# Designing a nanobody against a Georhizobium profundi thermonuclease family protein

How does a binder cover a greasy patch when charged side chains crowd its edges? That was the problem posed by this site on a thermonuclease family protein from Georhizobium profundi, where helices and loops set valine, leucine, methionine and tryptophan beside arginines and acidic residues.

The target sequence: MITMLMTLPDCTGPNRAERGLTCLVDGDTGWESGRNWRYEGIDAPEISRPECEREKVLGHMATDRLRELMAGGYEIEWLDRSGRYGRELATIRLADGRDAGEVLIADGLAQRWPNEGNIWCGR

The starting nanobody: QVQLVESGGGLVQAGGSLRLACIASGRSISTDVMAWFRQAPGKEREFVAAISRIGSVTYYGESVKGRFTISRDNAKNTVYLQMNRLKPEDTAVYFCAAFYLYRSVSSGPSYLEFWGQGTQVTVSS

Backbone model:
Amino acid sequence: MITMLMTLPDCTGPNRAERGLTCLVDGDTGWESGRNWRYEGIDAPEISRPECEREKVLGHMATDRLRELMAGGYEIEWLDRSGRYGRELATIRLADGRDAGEVLIADGLAQRWPNEGNIWCGR
Amino acid sequence: QVQLVESGGGLVQAGGSLRLACIASGRSISTDVMAWFRQAPGKEREFVAAISRIGSVTYYGESVKGRFTISRDNAKNTVYLQMNRLKPEDTAVYFCAAFYLYRSVSSGPSYLEFWGQGTQVTVSS
Repeated sequence: MITMLMTLPDCTGPNRAERGLTCLVDGDTGWESGRNWRYEGIDAPEISRPECEREKVLGHMATDRLRELMAGGYEIEWLDRSGRYGRELATIRLADGRDAGEVLIADGLAQRWPNEGNIWCGR
Repeated sequence: QVQLVESGGGLVQAGGSLRLACIASGRSISTDVMAWFRQAPGKEREFVAAISRIGSVTYYGESVKGRFTISRDNAKNTVYLQMNRLKPEDTAVYFCAAFYLYRSVSSGPSYLEFWGQGTQVTVSS
């Protein structure tokens, strides 16, 4: 049996549910087999519309870290609830048993949610 | 008092290499995301490279990918930028930065930012 470490690509293009995509949007949002997940209880810095350069840098680092963690094996734990904008709430369990969101927080690449303001930019 | 002091800048011919160092004092950088930025005369500050707390993640500006390498040595409280295949367009003052996010059960998150004074890099053709 060939075992490959697969890294998730960045999400591109429309119709992701219909296309059945598995990809990352940023450090707290992605798609799994056409299902749009939002990580429960954490907030990662924004990469598509960052409010400052620090948020942009940290957002890309958070996404890359999550990609690396998930490449080692993962399972999406669906909470069977939708958050704002209709995304499905989920957490990600890593093959070694860690919660990926807790790893991002410990690395300084995400914060607990709910929170106030944009701490990535000092507001 | 936290200080970041850059060194290793200078004049180099195109195609050459330089290694910048940023030595921190007053606190350990082991809890910080470390970064390099640069600013050329008349231009806005540009992101160059960043490295996570323990070095597990690096991120590079598009103009330097494949040529520059960021690394850190937490035991020496130092971050490095290896710059290879330098171009005249790399001419700038290079700044080291530390981004600190502290989280506490009792006080919540806090985020601090520290900058060095910069070191000049000049690449001649």

Residues are numbered sequentially along each chain, not by an antibody scheme. At the start, the nanobody's V33 in CDR1 and A50, V57 and Y59 in CDR2 gathered around target M61, while F99, Y111 and E113 in CDR3 met target R54. A script chose the mutations and applied them to the best design so far, called the parent sequence. All structures and binding effects were computed rather than measured, and may be mistaken.

1. F99W+S107G came out far ahead in the prediction and became the parent sequence. In CDR3, phenylalanine had reached only target R54, whereas tryptophan also covered target V57 and L58. Binder position 107 had no lasting contact with either side chain. The broader ring lying against a nonpolar stretch of helix was the likelier cause, although the mutations were not separated and CDR2 also gained hydrogen bonds to target D107.

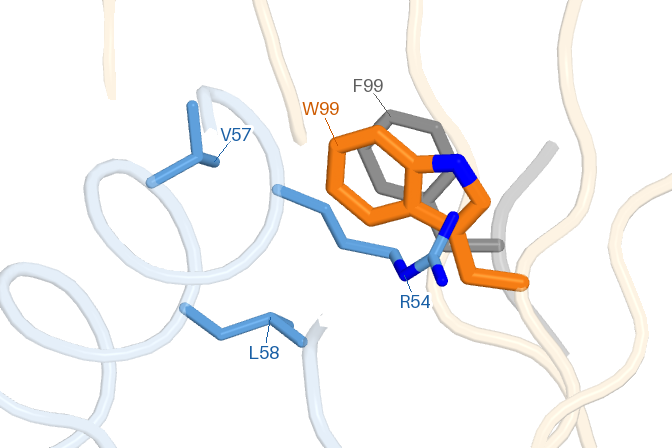
F99W, with the old side chain in gray, the new one in orange, and target R54, V57 and L58 in blue. Only one of the repeated predictions is pictured each time, with dashes for its possible hydrogen bonds; the discussion ignores those that don't recur across predictions.

2. Y59N+Y111E ranked far lower and was dropped. Binder Y59 had rested against target V57, H60 and M61, and Y111 against target R54, L58 and W120. The variant could not be placed reliably on the target, so its contacts were unknown. Trading both rings for smaller polar groups plausibly removed too much nonpolar surface.

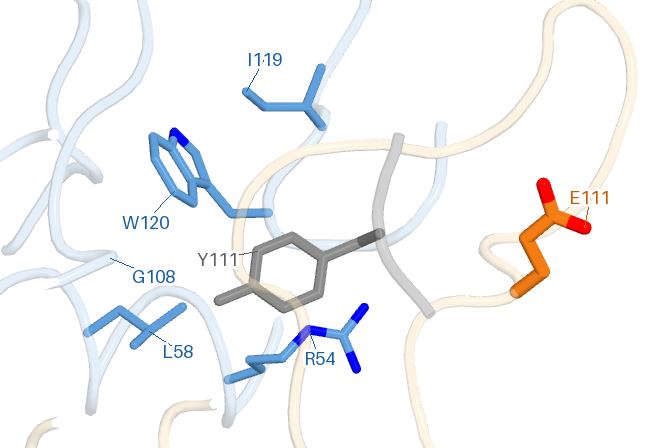
Y111E, overlaid on the parent's pose, with target R54, L58 and W120.

3. I54V left the ranking about level, and the parent sequence stayed. This CDR2 isoleucine had leaned on target D107 and hydrogen-bonded to it through the backbone, while the shorter valine kept no consistent contact. Neighboring bonds to D107 also disappeared, but binder Y111 gained one to the backbone of target G108. The D107 contacts were apparently dispensable or easily offset.

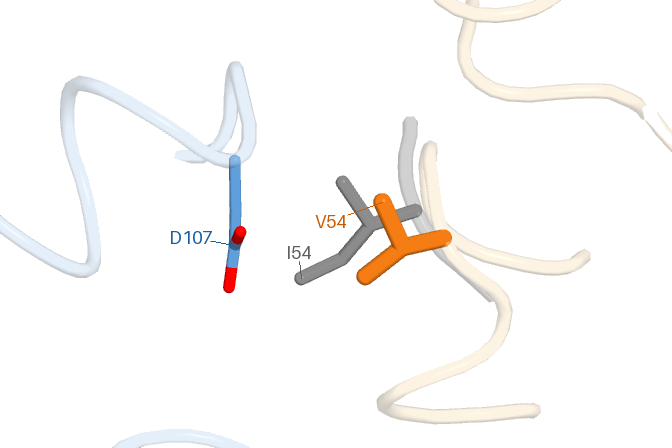
I54V beside target D107.

4. V33I+R103S was predicted to bind about as tightly as the parent sequence and was not kept. Isoleucine extended the CDR1 contact with target L58 and M61 to L109. In CDR3, serine gave up the arginine's faint contact with target Q111 and R112. Hydrogen bonds from CDR2 to target I105 and D107 were also lost, so gains and losses may have canceled.

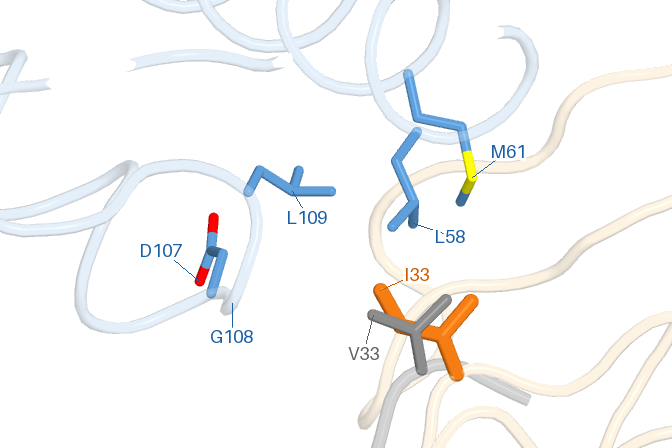
V33I with target L58, M61 and L109.

5. R53G ranked higher and was carried forward. The CDR2 arginine had hydrogen-bonded to target I105, A106 and D107, and glycine kept none of these contacts. However, the nanobody shifted, letting its R103 bond to the backbone of target I105, and its Y111 to target R54 and G108. Removing the long side chain may have let CDR3 settle more favorably, outweighing the bonds lost across CDR2.

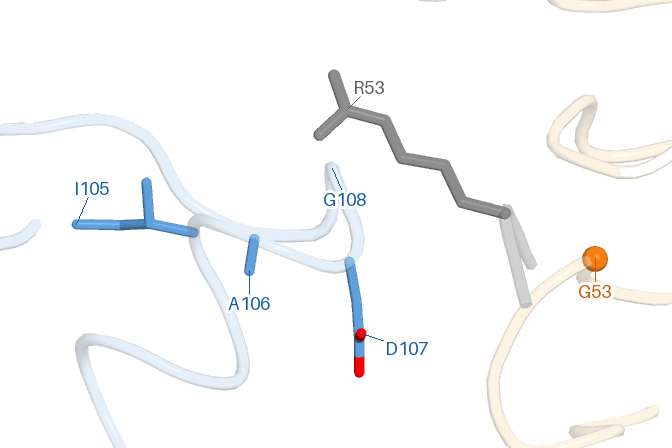
R53G with target I105, A106, D107 and G108.

6. I51V+V57I+Y59Q+R103E came out roughly even, leaving the parent sequence in place. Binder I57 added target D64 and E68 to its contacts, and Q59 reached target M61 but lacked the tyrosine's hydrogen bond to target H60. Binder E103 lost the arginine's bonds to the target backbone, while position 51 still only grazed target M61. Wider packing may have balanced the missing hydrogen bonds.

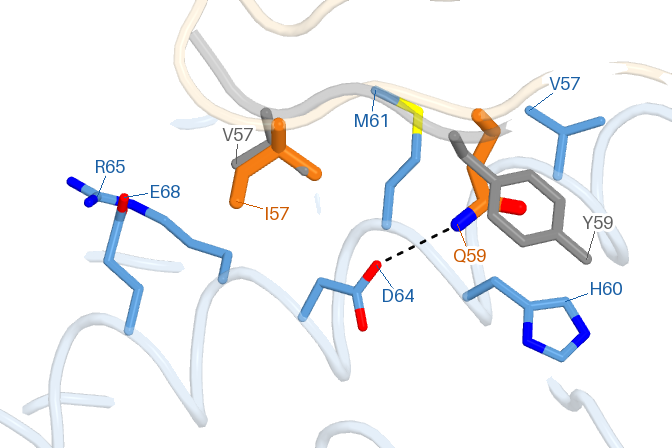
V57I+Y59Q with target V57, H60, M61, D64, R65 and E68.

7. W99F+V105S was predicted to bind far more weakly and was discarded. Phenylalanine held on to target R54 but no longer reached target V57 or L58. Binder position 105 had no stable contact before or after. This mirrored the first variant with a different accompanying mutation, strengthening the case for tryptophan's larger ring.

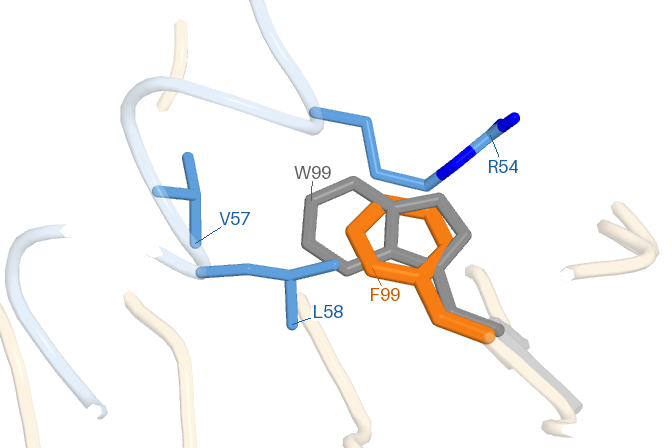
W99F with target R54, V57 and L58.

8. A50L+I54P+W99F+L112W fell far behind in the prediction and was set aside. In the parent sequence, A50 had touched target M61, I54 had touched target D107, and L112 had skimmed target R54. No dependable pose emerged for the variant. Losing W99 was one suspect, but added bulk or a proline constraining CDR2 could also have contributed.

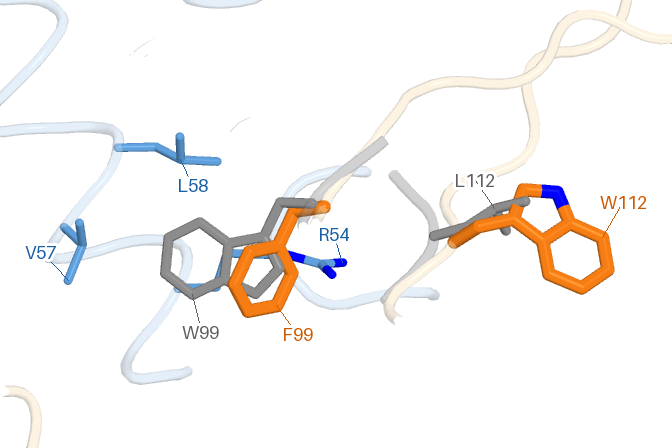
W99F+L112W, overlaid on the parent's pose, with target R54, V57 and L58.

9. V33H+S52R+I54F+L112G ranked far lower and was not adopted. Binder H33 gained a hydrogen bond to the backbone of target D107, and R52 formed a salt bridge with target E68. Meanwhile, binder F54 lost contact with target D107, and G112 remained marginal. The nanobody's A50 and V57 both came away from target M61, suggesting that the new polar contacts did not repay the disturbed nonpolar packing.

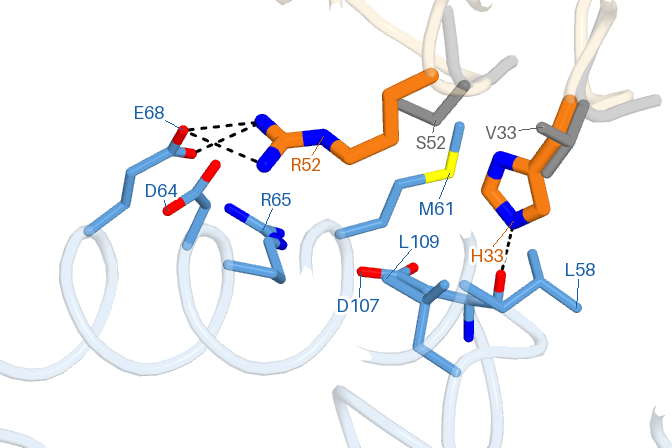
V33H+S52R with target L58, M61, R65, E68 and D107.

10. With A50P+V57T+Y59K+Y111M, predicted binding was far weaker, and the parent sequence stood. Binder M111 retained target R54 and W120, but lost target L58, G108 and the tyrosine's hydrogen bonds. In CDR2, T57 let go of target M61 and R65, and K59 kept only target H60. Although binder P50 added target V57, the overall thinning of contacts probably mattered more.

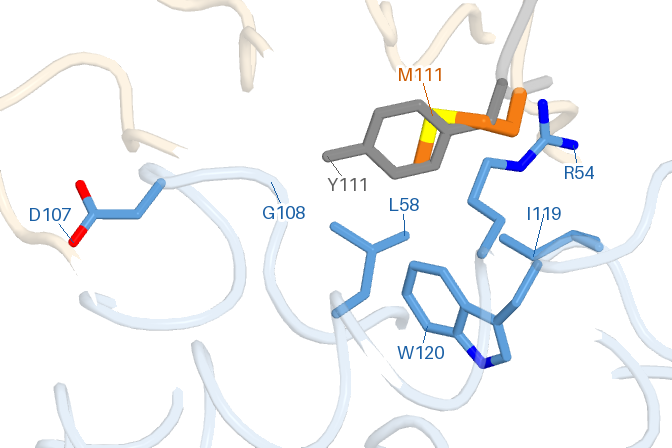
Y111M with target R54, L58, G108 and W120.

11. V33I+I54D+Y102D+S110R came out ahead in the prediction and became the parent sequence. Binder I33 again reached target L109, but D54 put a negative charge near target D107, and positions 102 and 110 stayed out of regular contact. Binder Y111 also lost target R54, and P109 loosened from target I119. The contacts did not explain the gain, particularly as V33I had already appeared in a neutral variant.

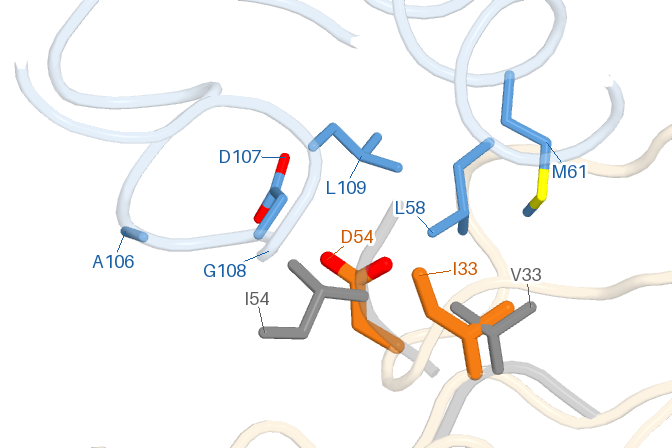
V33I+I54D with target L58, M61, D107 and L109.

12. G53R+D54I+W99F+D102Y ranked far lower and was dropped. Binder R53 bonded to the backbone of target A106 while R103 lost that bond, and neither I54 nor Y102 engaged the target steadily. Binder F99 once more left target V57 and L58 uncovered. The smaller ring was a likely cause, though these reversions were only assessed together.

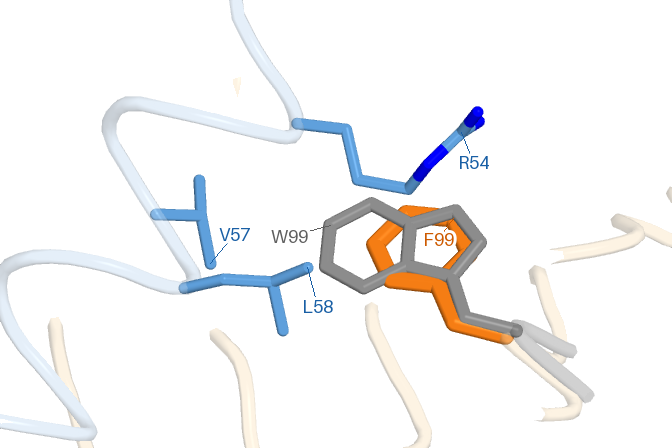
W99F beside target R54, V57 and L58.

13. S56G+W99F+R103K+R110S finished far behind the parent sequence in the prediction and went no further. Binder F99 touched only target R54, and K103 lost the arginine's hydrogen bonds to the backbone of target I105 and A106. Lysine preserved the charge but lacked arginine's broad array of hydrogen bond donors. Binder positions 56 and 110 remained peripheral, making the other mutations likelier causes.

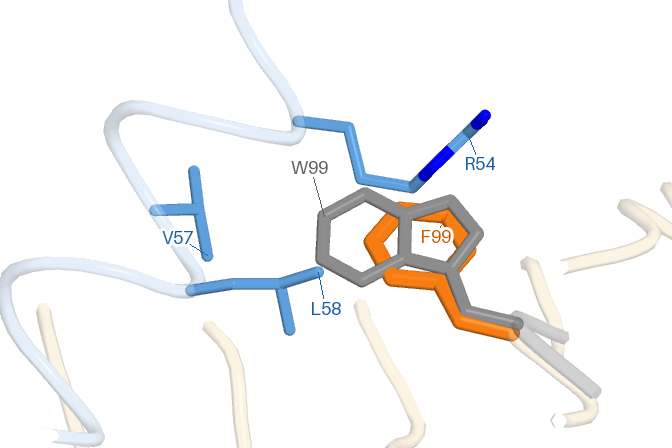
W99F shown with target R54, V57 and L58.

14. I33T+E113L was predicted to bind more weakly and was not retained. The smaller, more polar threonine kept target M61 but lost target L58 and L109. In CDR3, leucine replaced the salt bridge to target R54 with a glancing contact. Either loss could have accounted for the decline, which came despite a hydrogen bond regained between binder Y59 and target H60.

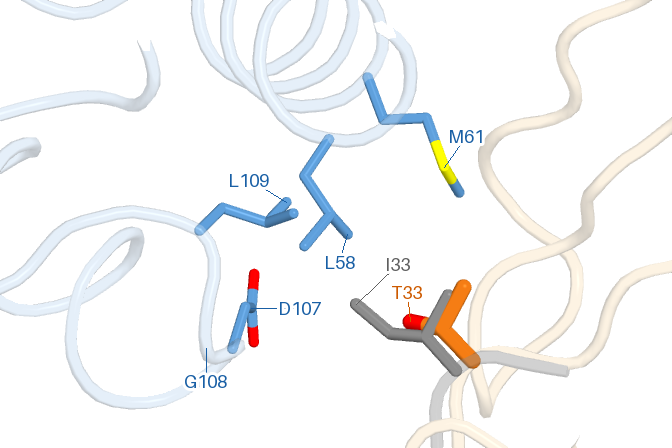
I33T with target L58, M61 and L109.

15. Y111W ranked far lower, so tyrosine stayed. Tryptophan touched more of the target, adding R54 and I119 to L58 and W120. Yet the hydrogen bond to the backbone of target G108 vanished, as did the one from binder R103 to target A106. This single mutation suggested that tyrosine's shape and hydroxyl suited the spot better than extra ring surface.

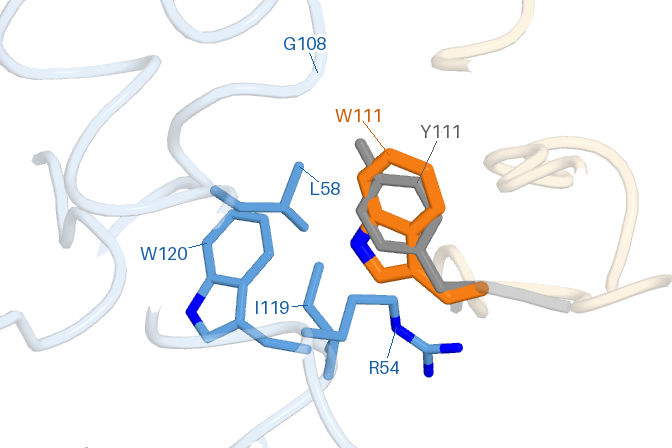
Y111W with target R54, L58, G108, I119 and W120.

16. I33K+G107R+P109F+E113R came out far behind in the prediction and was discarded. Binder I33 had nestled against target L58, M61 and L109, and E113 had paired with target R54, while binder G107 and P109 had little or no contact. The variant's pose was too uncertain to interpret. A lysine among nonpolar residues and an arginine facing another arginine were both plausible penalties.

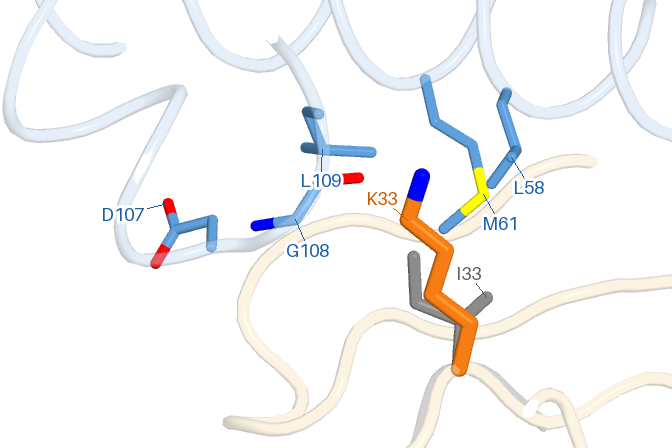
I33K, overlaid on the parent's pose, with target L58, M61 and L109.

The best design overall was variant 11, carrying V33I+R53G+I54D+F99W+Y102D+S107G+S110R relative to the start. It ranked far higher than the starting nanobody, and its interface was predicted with confidence.

The final sequence: QVQLVESGGGLVQAGGSLRLACIASGRSISTDIMAWFRQAPGKEREFVAAISGDGSVTYYGESVKGRFTISRDNAKNTVYLQMNRLKPEDTAVYFCAAWYLDRSVSGGPRYLEFWGQGTQVTVSS

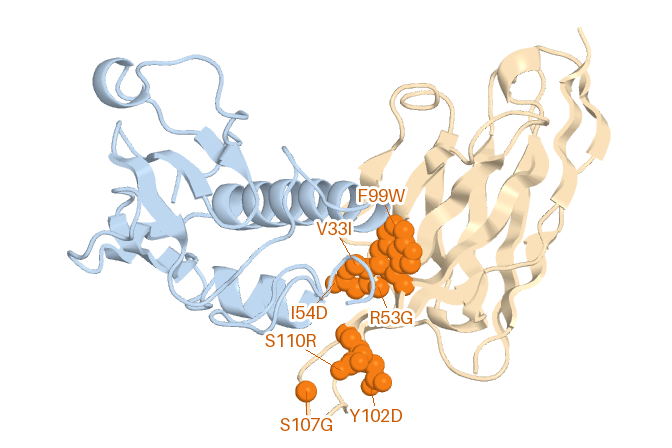
The final complex, with the target in pale blue, the nanobody in pale orange, and side chains that differ from the start as orange spheres.

Against this target, the predictions favored thorough coverage of the nonpolar helix face. That meant tryptophan at binder position 99 across target R54, V57 and L58, and isoleucine or valine at 33 against target L58 and M61. Binder A50 and V57 completed the packing on target M61, with Y59 and framework F37 and F47 covering more of the helix.

Around that core, the predictions favored tyrosine at binder position 111 bonding to the backbone of target G108, and glutamate at 113 pairing with target R54. Glycine outranked arginine at binder position 53. Binder R103 supplied bonds to the target backbone, although some variants replaced it without falling behind.

The predictions argued against shrinking binder W99 or enlarging Y111. On less direct evidence from combined mutations, they also disfavored polar residues at binder position 33, disrupted packing on target M61, and removal of the acid facing target R54.